User: How does this starting nanobody sit on its target, from the DNA replication licensing factor Mcm7-like isoform X1 of Neoptera?

Target: MSKASLATSQPTVRGQTVFDRIFNTIQQFAGTNKVVKLAEVREQCASKGFGPDLIEECIESYEELNVWQVNQARTTLTFV

Nanobody: EVQLVESGGGLVQAGGSLRLSCVASGILTDDSMMAWYRQPPGNERDWVATIYQRRTEYADSVKGRFTVSRDNAKNTLYLQMNSLEPEDTATYYCWDVFNEIWGQGTLVTVSS

Co-folded model of the target and the binder:
């Protein structure tokens, strides 16, 4: 099952970026919820085998891109 | 299709060392994301370590004692386990994160 890359169109690509795969895991976990607990996000991603540092890098990268916001205590993630 | 086969498990006394191997039937590259998990008897599988490119990450319970590495020329993933404790007793599995393929497991028993 191929997911869209960061390219303009969404081609069928075998190798998604690692951030795309982490993002898809977070989005699938969140479902329709706009707010999720970061502890649960980390646990869901770790269960797939992603390392904790890589998970944090993804969270921070998309925070910088305003895909989601993280509260001051860094306990919750809110999709924008 | 990629298949993963672990080996190197066995019985070892506490404080001892073992090196596990996971041979992949496909080609391993630095872009492969590979992980080790372990399943203690009667428990669920727990994450142990992940390697991707030159990045390695470890569960807190094994940091400083375990080292994951890979030899792409041999299509082999390794787990060097030092200072083994009875709590490390488990079946150890390799996992191909992107292809979502498990190996069959190799049993490690650490006696006190």
């Amino acid at each position: 099952m191929s997911k869209a890359s960061l390219a303009t169109s969404q081609p069928t690509v075998r190798g998604q970026t690692v951030f795309d795969r982490i993002f898809n895991t977070i989005q699938q976990f969140a479902g329709t919820n706009k707010v999720v607990k970061l502890a649960e996000v980390r646990e869901q991603c770790a269960s797939k085998g992603f390392g904790p540092d890589l998970i944090e890098e993804c969270i921070e990268s998309y925070e910088e891109l305003n895909v989601w916001q993280v509260n001051q205590a860094r306990t919750t993630l809110t999709f924008v | 299709e990629v298949q993963l086969v672990e080996s190197g498990g066995g019985l070892v006394q506490a404080g001892g060392s073992l090196r596990l191997s996971c041979v992949a039937s496909g080609i391993l590259t630095d872009d492969s994301m590979m992980a080790w998990y372990r399943q203690p008897p009667g428990n669920e599988r727990d994450w142990v370590a992940t390697i991707y490119q030159r990045r390695t990450e470890y569960a807190d319970s094994v940091k400083g004692r375990f080292t994951v590495s890979r030899d792409n020329a041999k299509n082999t993933l390794y787990l060097q386990m030092n200072s083994l404790e009875p709590e490390d007793t488990a079946t150890y599995y390799c996992w191909d994160v992107f292809n979502e393929i498990w190996g069959q497991g190799t049993l490690v028993t650490v006696s006190s």

Reply: All structures and binding effects here are computed, not measured, and numbering runs sequentially along each chain.

The nanobody gathers around the target's Gly49–Phe50–Gly51 loop. Its Met33 and Val97 pack on Phe50, and Trp47 on Pro52, while Tyr37, Thr50, Glu57 and Trp95 hydrogen-bond to the target's backbone in and beside that loop. Its Tyr52 and Phe98 rest on the target's helical Val18. This design is the first template, the best so far against which each variant is compared.

User: What does M33I+R55T+F98N do?

Reply: Met33 in CDR1 covers the target's Phe50, and Arg55 in CDR2 forms a salt bridge with the target's Glu57. Phe98 in CDR3 packs on the target's Val18 and Arg21, with its backbone hydrogen-bonded to Arg21. Computed binding goes down sharply. No reliable pose emerges, so new contacts are unknown, though losing both a salt bridge and an aromatic ring could be responsible.

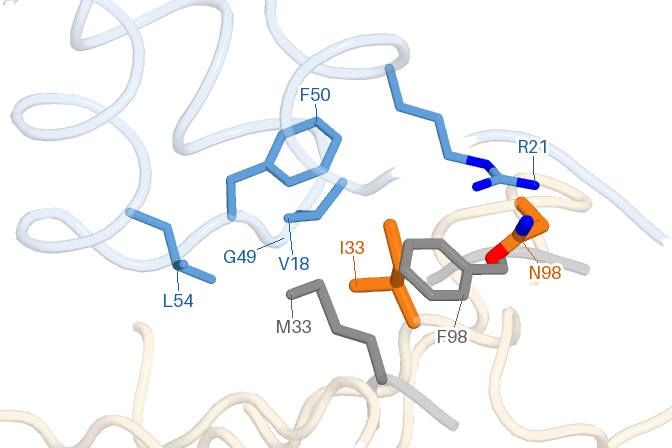
M33I and F98N near the target's Val18, Arg21 and Phe50, with old side chains gray, new ones orange and target residues blue. Dashes in these pictures mark polar contacts in a single prediction; the text follows the consensus of the predictions, so the two can differ.

User: And M33V+F98Q?

Reply: This changes the same contacts with the target's Phe50, Val18 and Arg21 but keeps the nanobody's Arg55. It is predicted to impair binding severely, leaving no dependable pose. Reduced nonpolar contact is a possible cause, but neither mutation can be blamed individually.

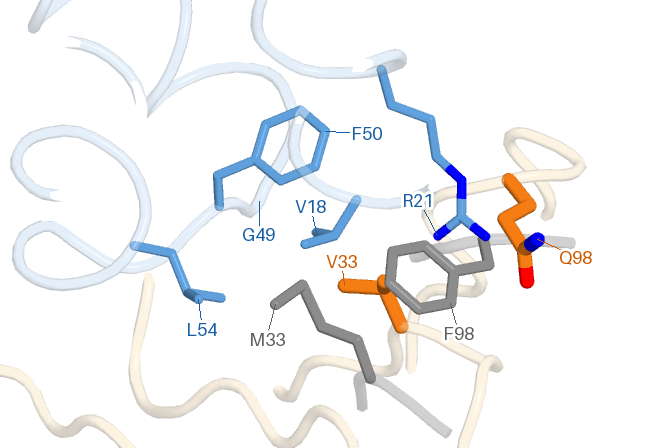
F98Q and M33V beside the target's Val18, Arg21 and Phe50.

User: How about T50D+V97N+F98M?

Reply: Besides Phe98, this replaces Thr50, which hydrogen-bonds to the backbone of the target's Gly49, and Val97, which packs on Gly49 and Phe50. The combination is predicted to be very damaging, and the complex is uncertain. Burying aspartate and asparagine against that loop probably costs too much in lost contact with water.

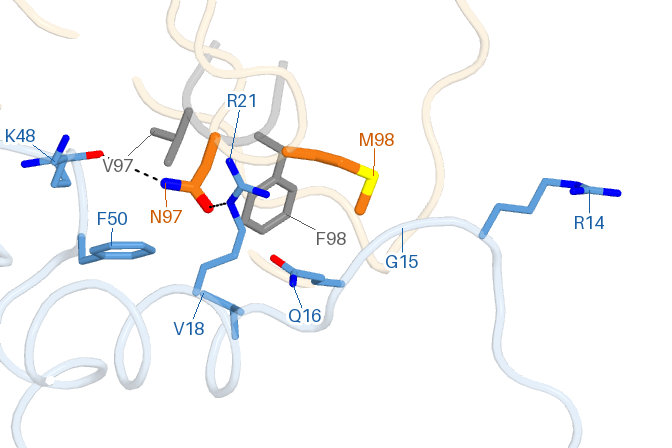
V97N and F98M with the target's Val18, Arg21, Lys48 and Phe50.

User: What happens with M33L+W95Q?

Reply: Met33 touches the target's Phe50, and Trp95 in CDR3 hydrogen-bonds to the backbone of the target's Lys48. Computed binding falls steeply, with no trustworthy pose. Glutamine can donate a hydrogen bond too, but may lack the rigid bulk to position it.

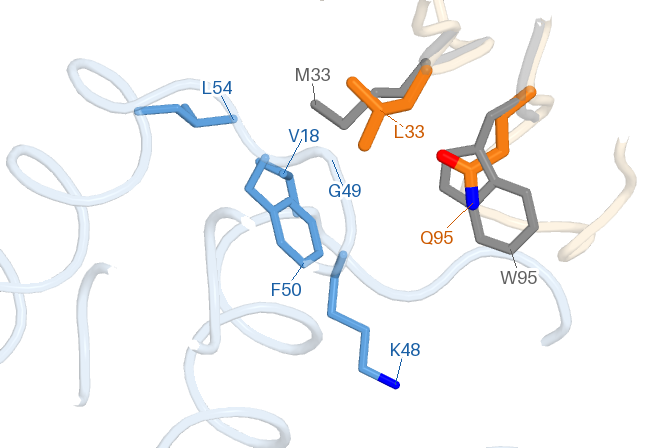
M33L and W95Q overlaid on the template's pose, near the target's Lys48 and Phe50.

User: What about R55G+F98K?

Reply: Arg55 pairs with the target's Glu57, and Phe98 lies against the target's Arg21. The prediction is for strongly impaired binding, without a settled pose. Lysine would bring positive charge toward Arg21, and glycine may loosen CDR2.

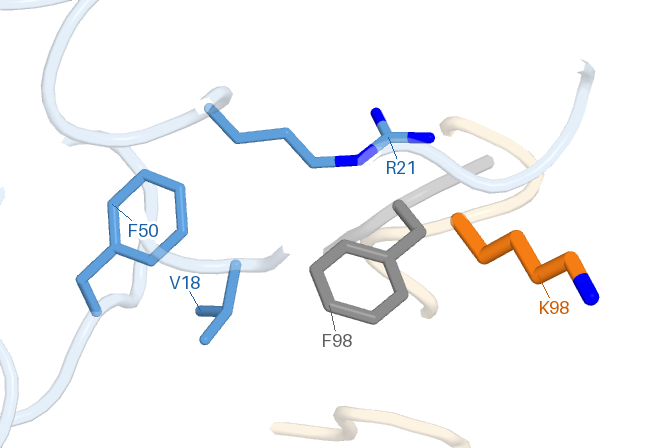
F98K overlaid on the template's pose, by the target's Val18, Arg21 and Phe50.

User: How does R55L+E57S+F98D fare?

Reply: Along with Arg55 and Phe98, this replaces the nanobody's own Glu57. That residue packs on the target's Gly51, Pro52 and Asp53 and hydrogen-bonds to the backbone of Asp53 and Leu54, despite sharing Asp53's charge. Computed binding drops a long way, and no credible pose remains. Serine may be too short to make those bonds, outweighing any relief from repulsion.

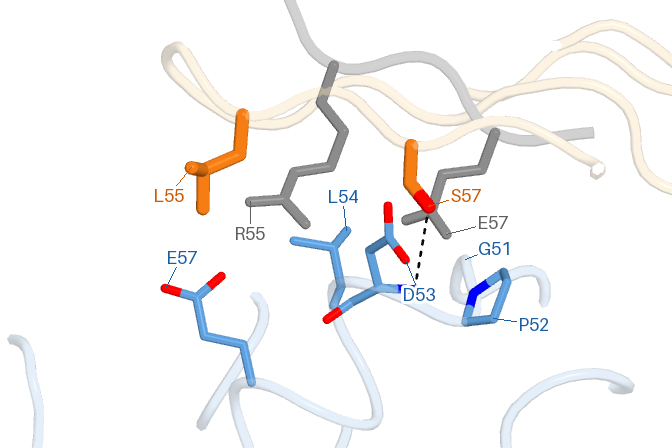
E57S and R55L near the target's Pro52, Asp53, Leu54 and Glu57.

User: And R55V+F98N?

Reply: Here Met33 stays, while the bridge to the target's Glu57 and the ring against its Val18 and Arg21 go. This is predicted to be highly damaging, again with no reliable placement. The first variant's loss therefore need not have come from M33I.

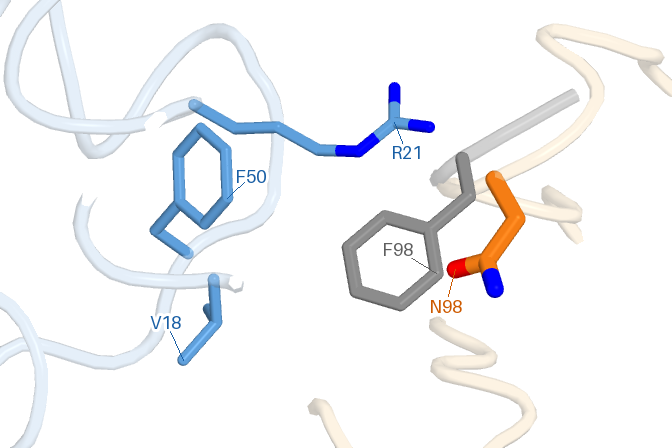
F98N overlaid on the template's pose, near the target's Val18 and Arg21.

User: What does R55N+F98R give?

Reply: The same bridge and ring contacts are at stake. Computed binding goes far down, and the pose is unresolved. As with lysine, a positive side chain at 98 may be repelled by the target's Arg21, although R55N could contribute.

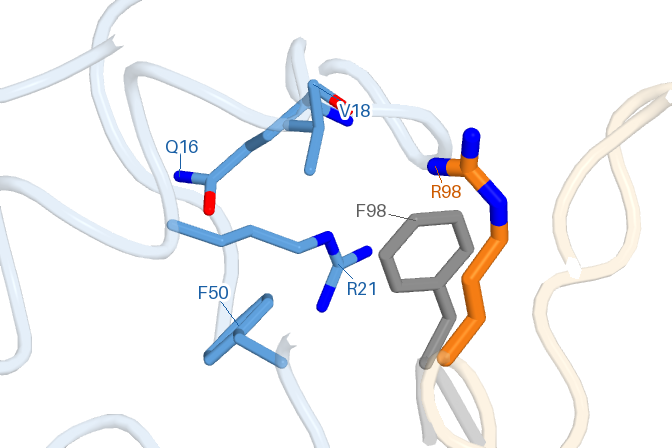
F98R overlaid on the template's pose, by the target's Gln16, Val18 and Arg21.

User: What about R55V+E57K?

Reply: Arg55 holds the salt bridge, and the nanobody's Glu57 bonds to the backbone of the target's Asp53 and Leu54. The pair is predicted to impair binding greatly and yields no convincing pose. Lysine might seem a good partner for Asp53, but it cannot accept hydrogen bonds from backbone NH groups, as glutamate probably does at this helix start.

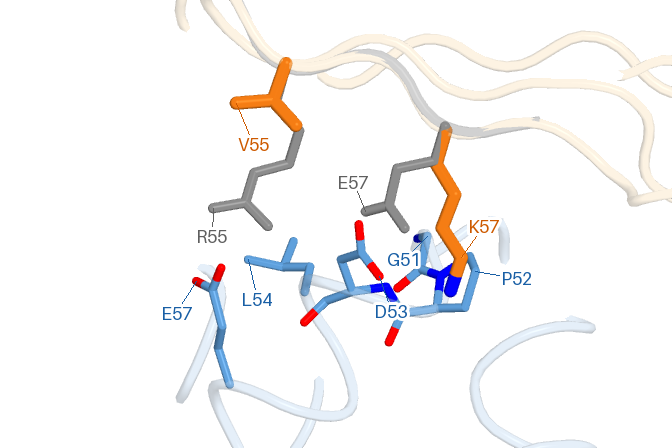
E57K and R55V overlaid on the template's pose, near the target's Asp53, Leu54 and Glu57.

User: How does T29Y+M33V do?

Reply: Thr29 in CDR1 has no lasting target contact, while Met33 packs on the target's Phe50. Computed binding goes up, and this variant becomes the template. Tyr29 makes no consistent contact either, and Val33 only grazes the target's Val18, Gly49 and Phe50, so the contacts don't explain the gain. M33V also appeared in the much poorer variant with F98Q, so its companions matter.

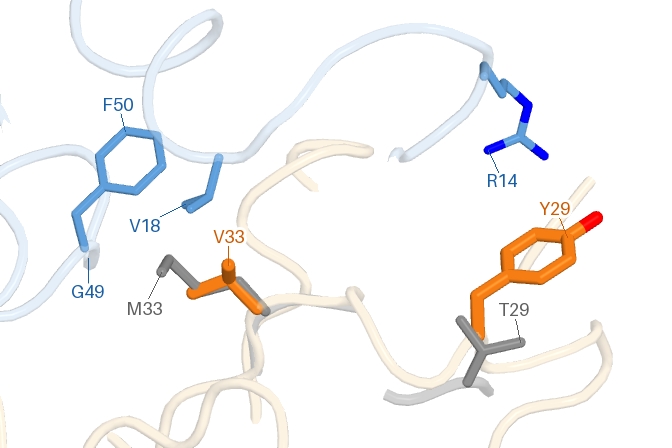
M33V and T29Y near the target's Arg14 and Phe50, with the old binder overlaid on the new pose.

User: What about R55H+Y58L+F98D on that template?

Reply: Arg55 bridges to the target's Glu57, and Tyr58 in CDR2 makes no regular contact. Phe98 here packs on the target's Val18, Arg21 and Phe50 and keeps its backbone bond to Arg21. The set is predicted to be advantageous and becomes the template.

His55 packs on the target's Leu54, while Leu58 stays off the target. Asp98 packs on Arg21 and forms a salt bridge with it, and the backbone of the nanobody's Asp31 gains a hydrogen bond to that arginine. Matching its charge plausibly helps, though no mutation is isolated. F98D was also in the damaging variant with E57S, so it is no guarantee, and Arg55's bridge is evidently dispensable here.

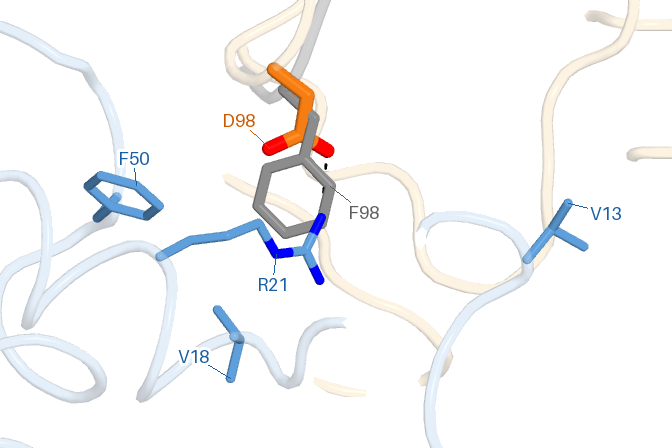
F98D beside the target's Val18, Arg21 and Phe50.

User: And Y29W+V33Y+H55Y?

Reply: In this template, Tyr29 brushes the target's Arg14, Val33 packs on its Phe50, and His55 on its Leu54. Computed binding declines heavily, with no firm pose. All three side chains grow, and tyrosine at 33 may crowd the central loop.

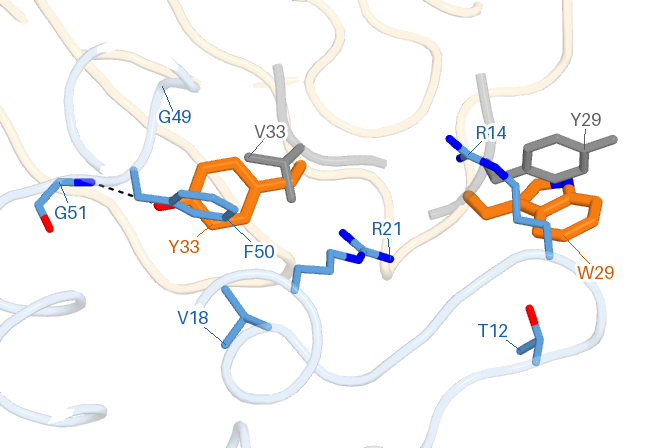
V33Y and Y29W near the target's Arg14, Val18 and Phe50.

User: What does V97A+N99D+E100F do?

Reply: These are all in CDR3. Val97 packs on the target's Lys48, Gly49 and Phe50, Asn99 has no stable contact, and Glu100 forms a salt bridge with Lys48. A large impairment of binding is predicted, with no dependable complex. Alanine offers less packing and phenylalanine cannot pair with a charge, which probably weakens the hold around Lys48.

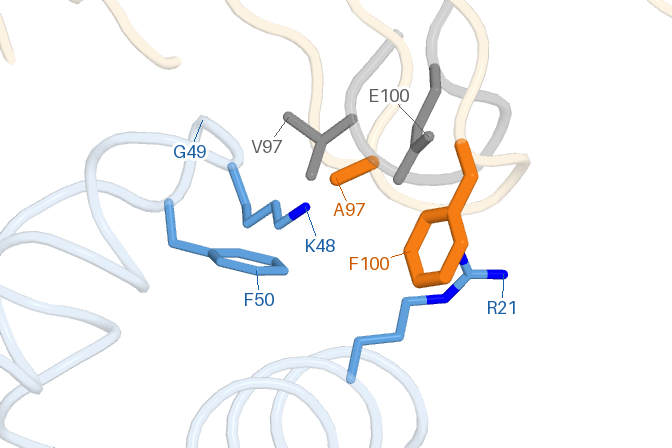
V97A and E100F by the target's Lys48, Gly49 and Phe50.

User: How about Y29T+V33Q+H55T?

Reply: This alters the light touch on the target's Arg14 and the packing on its Phe50 and Leu54. It is predicted to be very damaging, and the nanobody cannot be placed reliably. Polar glutamine may suit Phe50 poorly, but undoing T29Y or shrinking His55 could also matter.

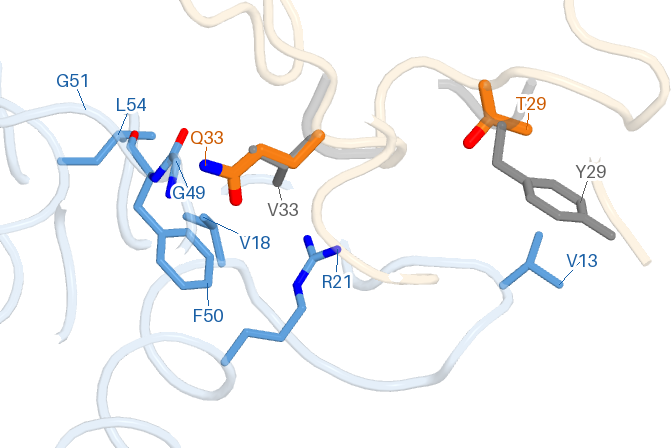
V33Q and Y29T overlaid on the template's pose, near the target's Val13, Val18 and Phe50.

User: What happens with V33K+E57T+W95Q?

Reply: Val33 meets the target's Phe50, while the nanobody's Glu57 and Trp95 bond to the target's backbone on either side of the loop. Computed binding plunges, leaving the pose in doubt. The variant probably disturbs both anchors while putting a charge in a nonpolar spot.

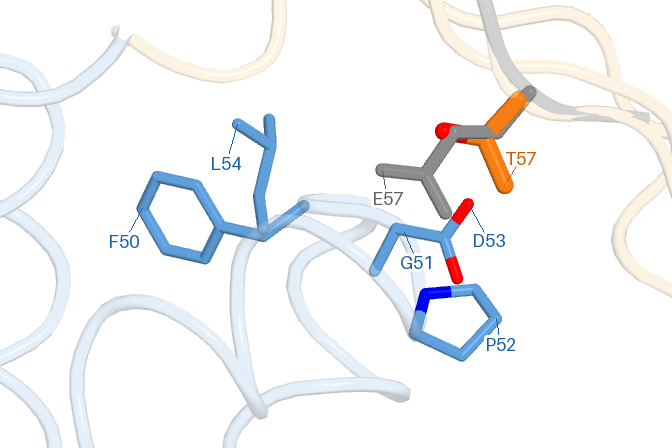
E57T overlaid on the template's pose, by the target's Pro52, Asp53 and Leu54.

User: And D31L+Y52R+H55Y?

Reply: Asp31 bonds through its backbone to the target's Arg21. Tyr52 packs on the target's Val18 and Leu54, and His55 also on Leu54. These mutations are predicted to impair binding badly, with no well-defined pose. Arginine may be a poor cover for that nonpolar patch, and removing an acid while adding a base could be unfavorable near Arg21.

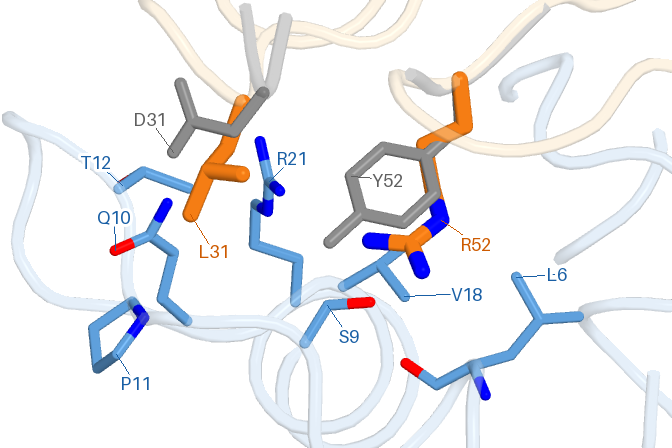
Y52R and D31L overlaid on the template's pose, near the target's Thr12, Val18 and Arg21.

User: What about S32D+Q53L+R54E?

Reply: Ser32 in CDR1 and Gln53 and Arg54 in CDR2 all lack persistent target contacts. The combination is predicted to improve binding and becomes the template. Asp32 forms a salt bridge with the target's Arg14, and the nanobody's Asp98 now packs on that arginine too. Leu53 and Glu54 remain without regular contacts. The new charge pair is the likeliest explanation, although the other two mutations may help indirectly.

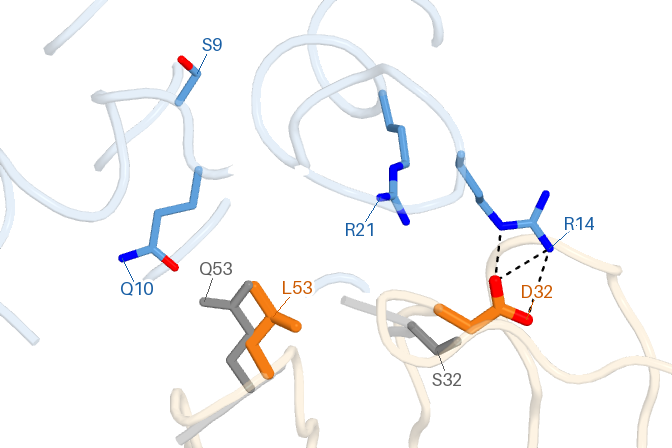
S32D and Q53L near the target's Gln10, Arg14 and Arg21.

User: How does Y52M+L53Y fare?

Reply: Tyr52 packs on the target's Val18, while Leu53 has no consistent partner. Computed binding goes down greatly, and no secure pose is found. Flexible methionine may not replace a flat ring, though the bulk added at 53 could also interfere.

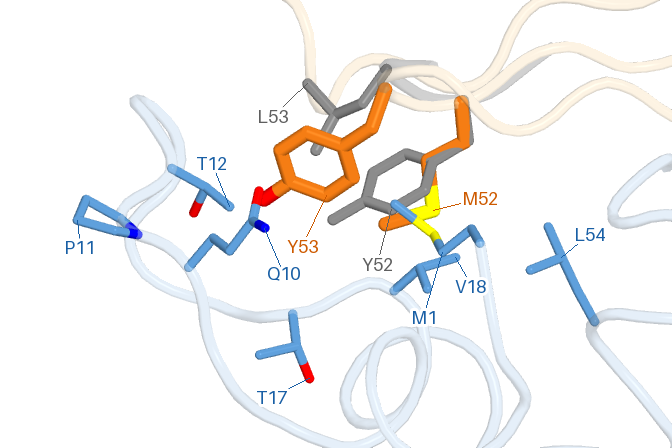
Y52M and L53Y overlaid on the template's pose, near the target's Thr17, Val18 and Leu54.

User: Which design is best overall?

Reply: It is the template carrying T29Y+S32D+M33V+Q53L+R54E+R55H+Y58L+F98D. Its computed binding is far above the start's, though the predicted interface is only moderately certain.

Final nanobody: EVQLVESGGGLVQAGGSLRLSCVASGILYDDDVMAWYRQPPGNERDWVATIYLEHTELADSVKGRFTVSRDNAKNTLYLQMNSLEPEDTATYYCWDVDNEIWGQGTLVTVSS

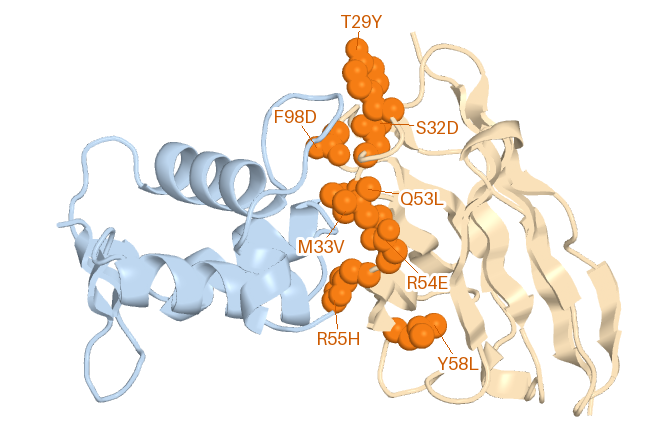
The whole final complex, with the target pale blue, the nanobody pale orange and side chains that differ from the start as orange spheres.

User: What does this target want from a binder?

Reply: The predictions favor a close fit around the target's central loop, with the nanobody's compact, nonpolar Val33 and Val97 on Phe50 and its Trp47 on Gly51 and Pro52. They favor keeping Tyr37, Thr50, Trp95 and Glu57, which hydrogen-bond to the target's backbone, and having the rings of Tyr52 and His55 on the target's Val18 and Leu54.

Around that core, they favor acids facing the target's basic residues. In the final model, the nanobody's Asp31 and Asp98 pair with Arg21, Asp32 with Arg14, and Glu100 with Lys48. Its Tyr29 packs on the target's Val13 and Arg14, and Asn99 hydrogen-bonds to Arg14.

The predictions argue against positive charge at nanobody position 98, large rings or polar side chains at 33, polar or smaller ones at 97, and replacing Tyr52, Glu57 or Trp95. Because every variant combines mutations, these preferences for individual positions remain inferences.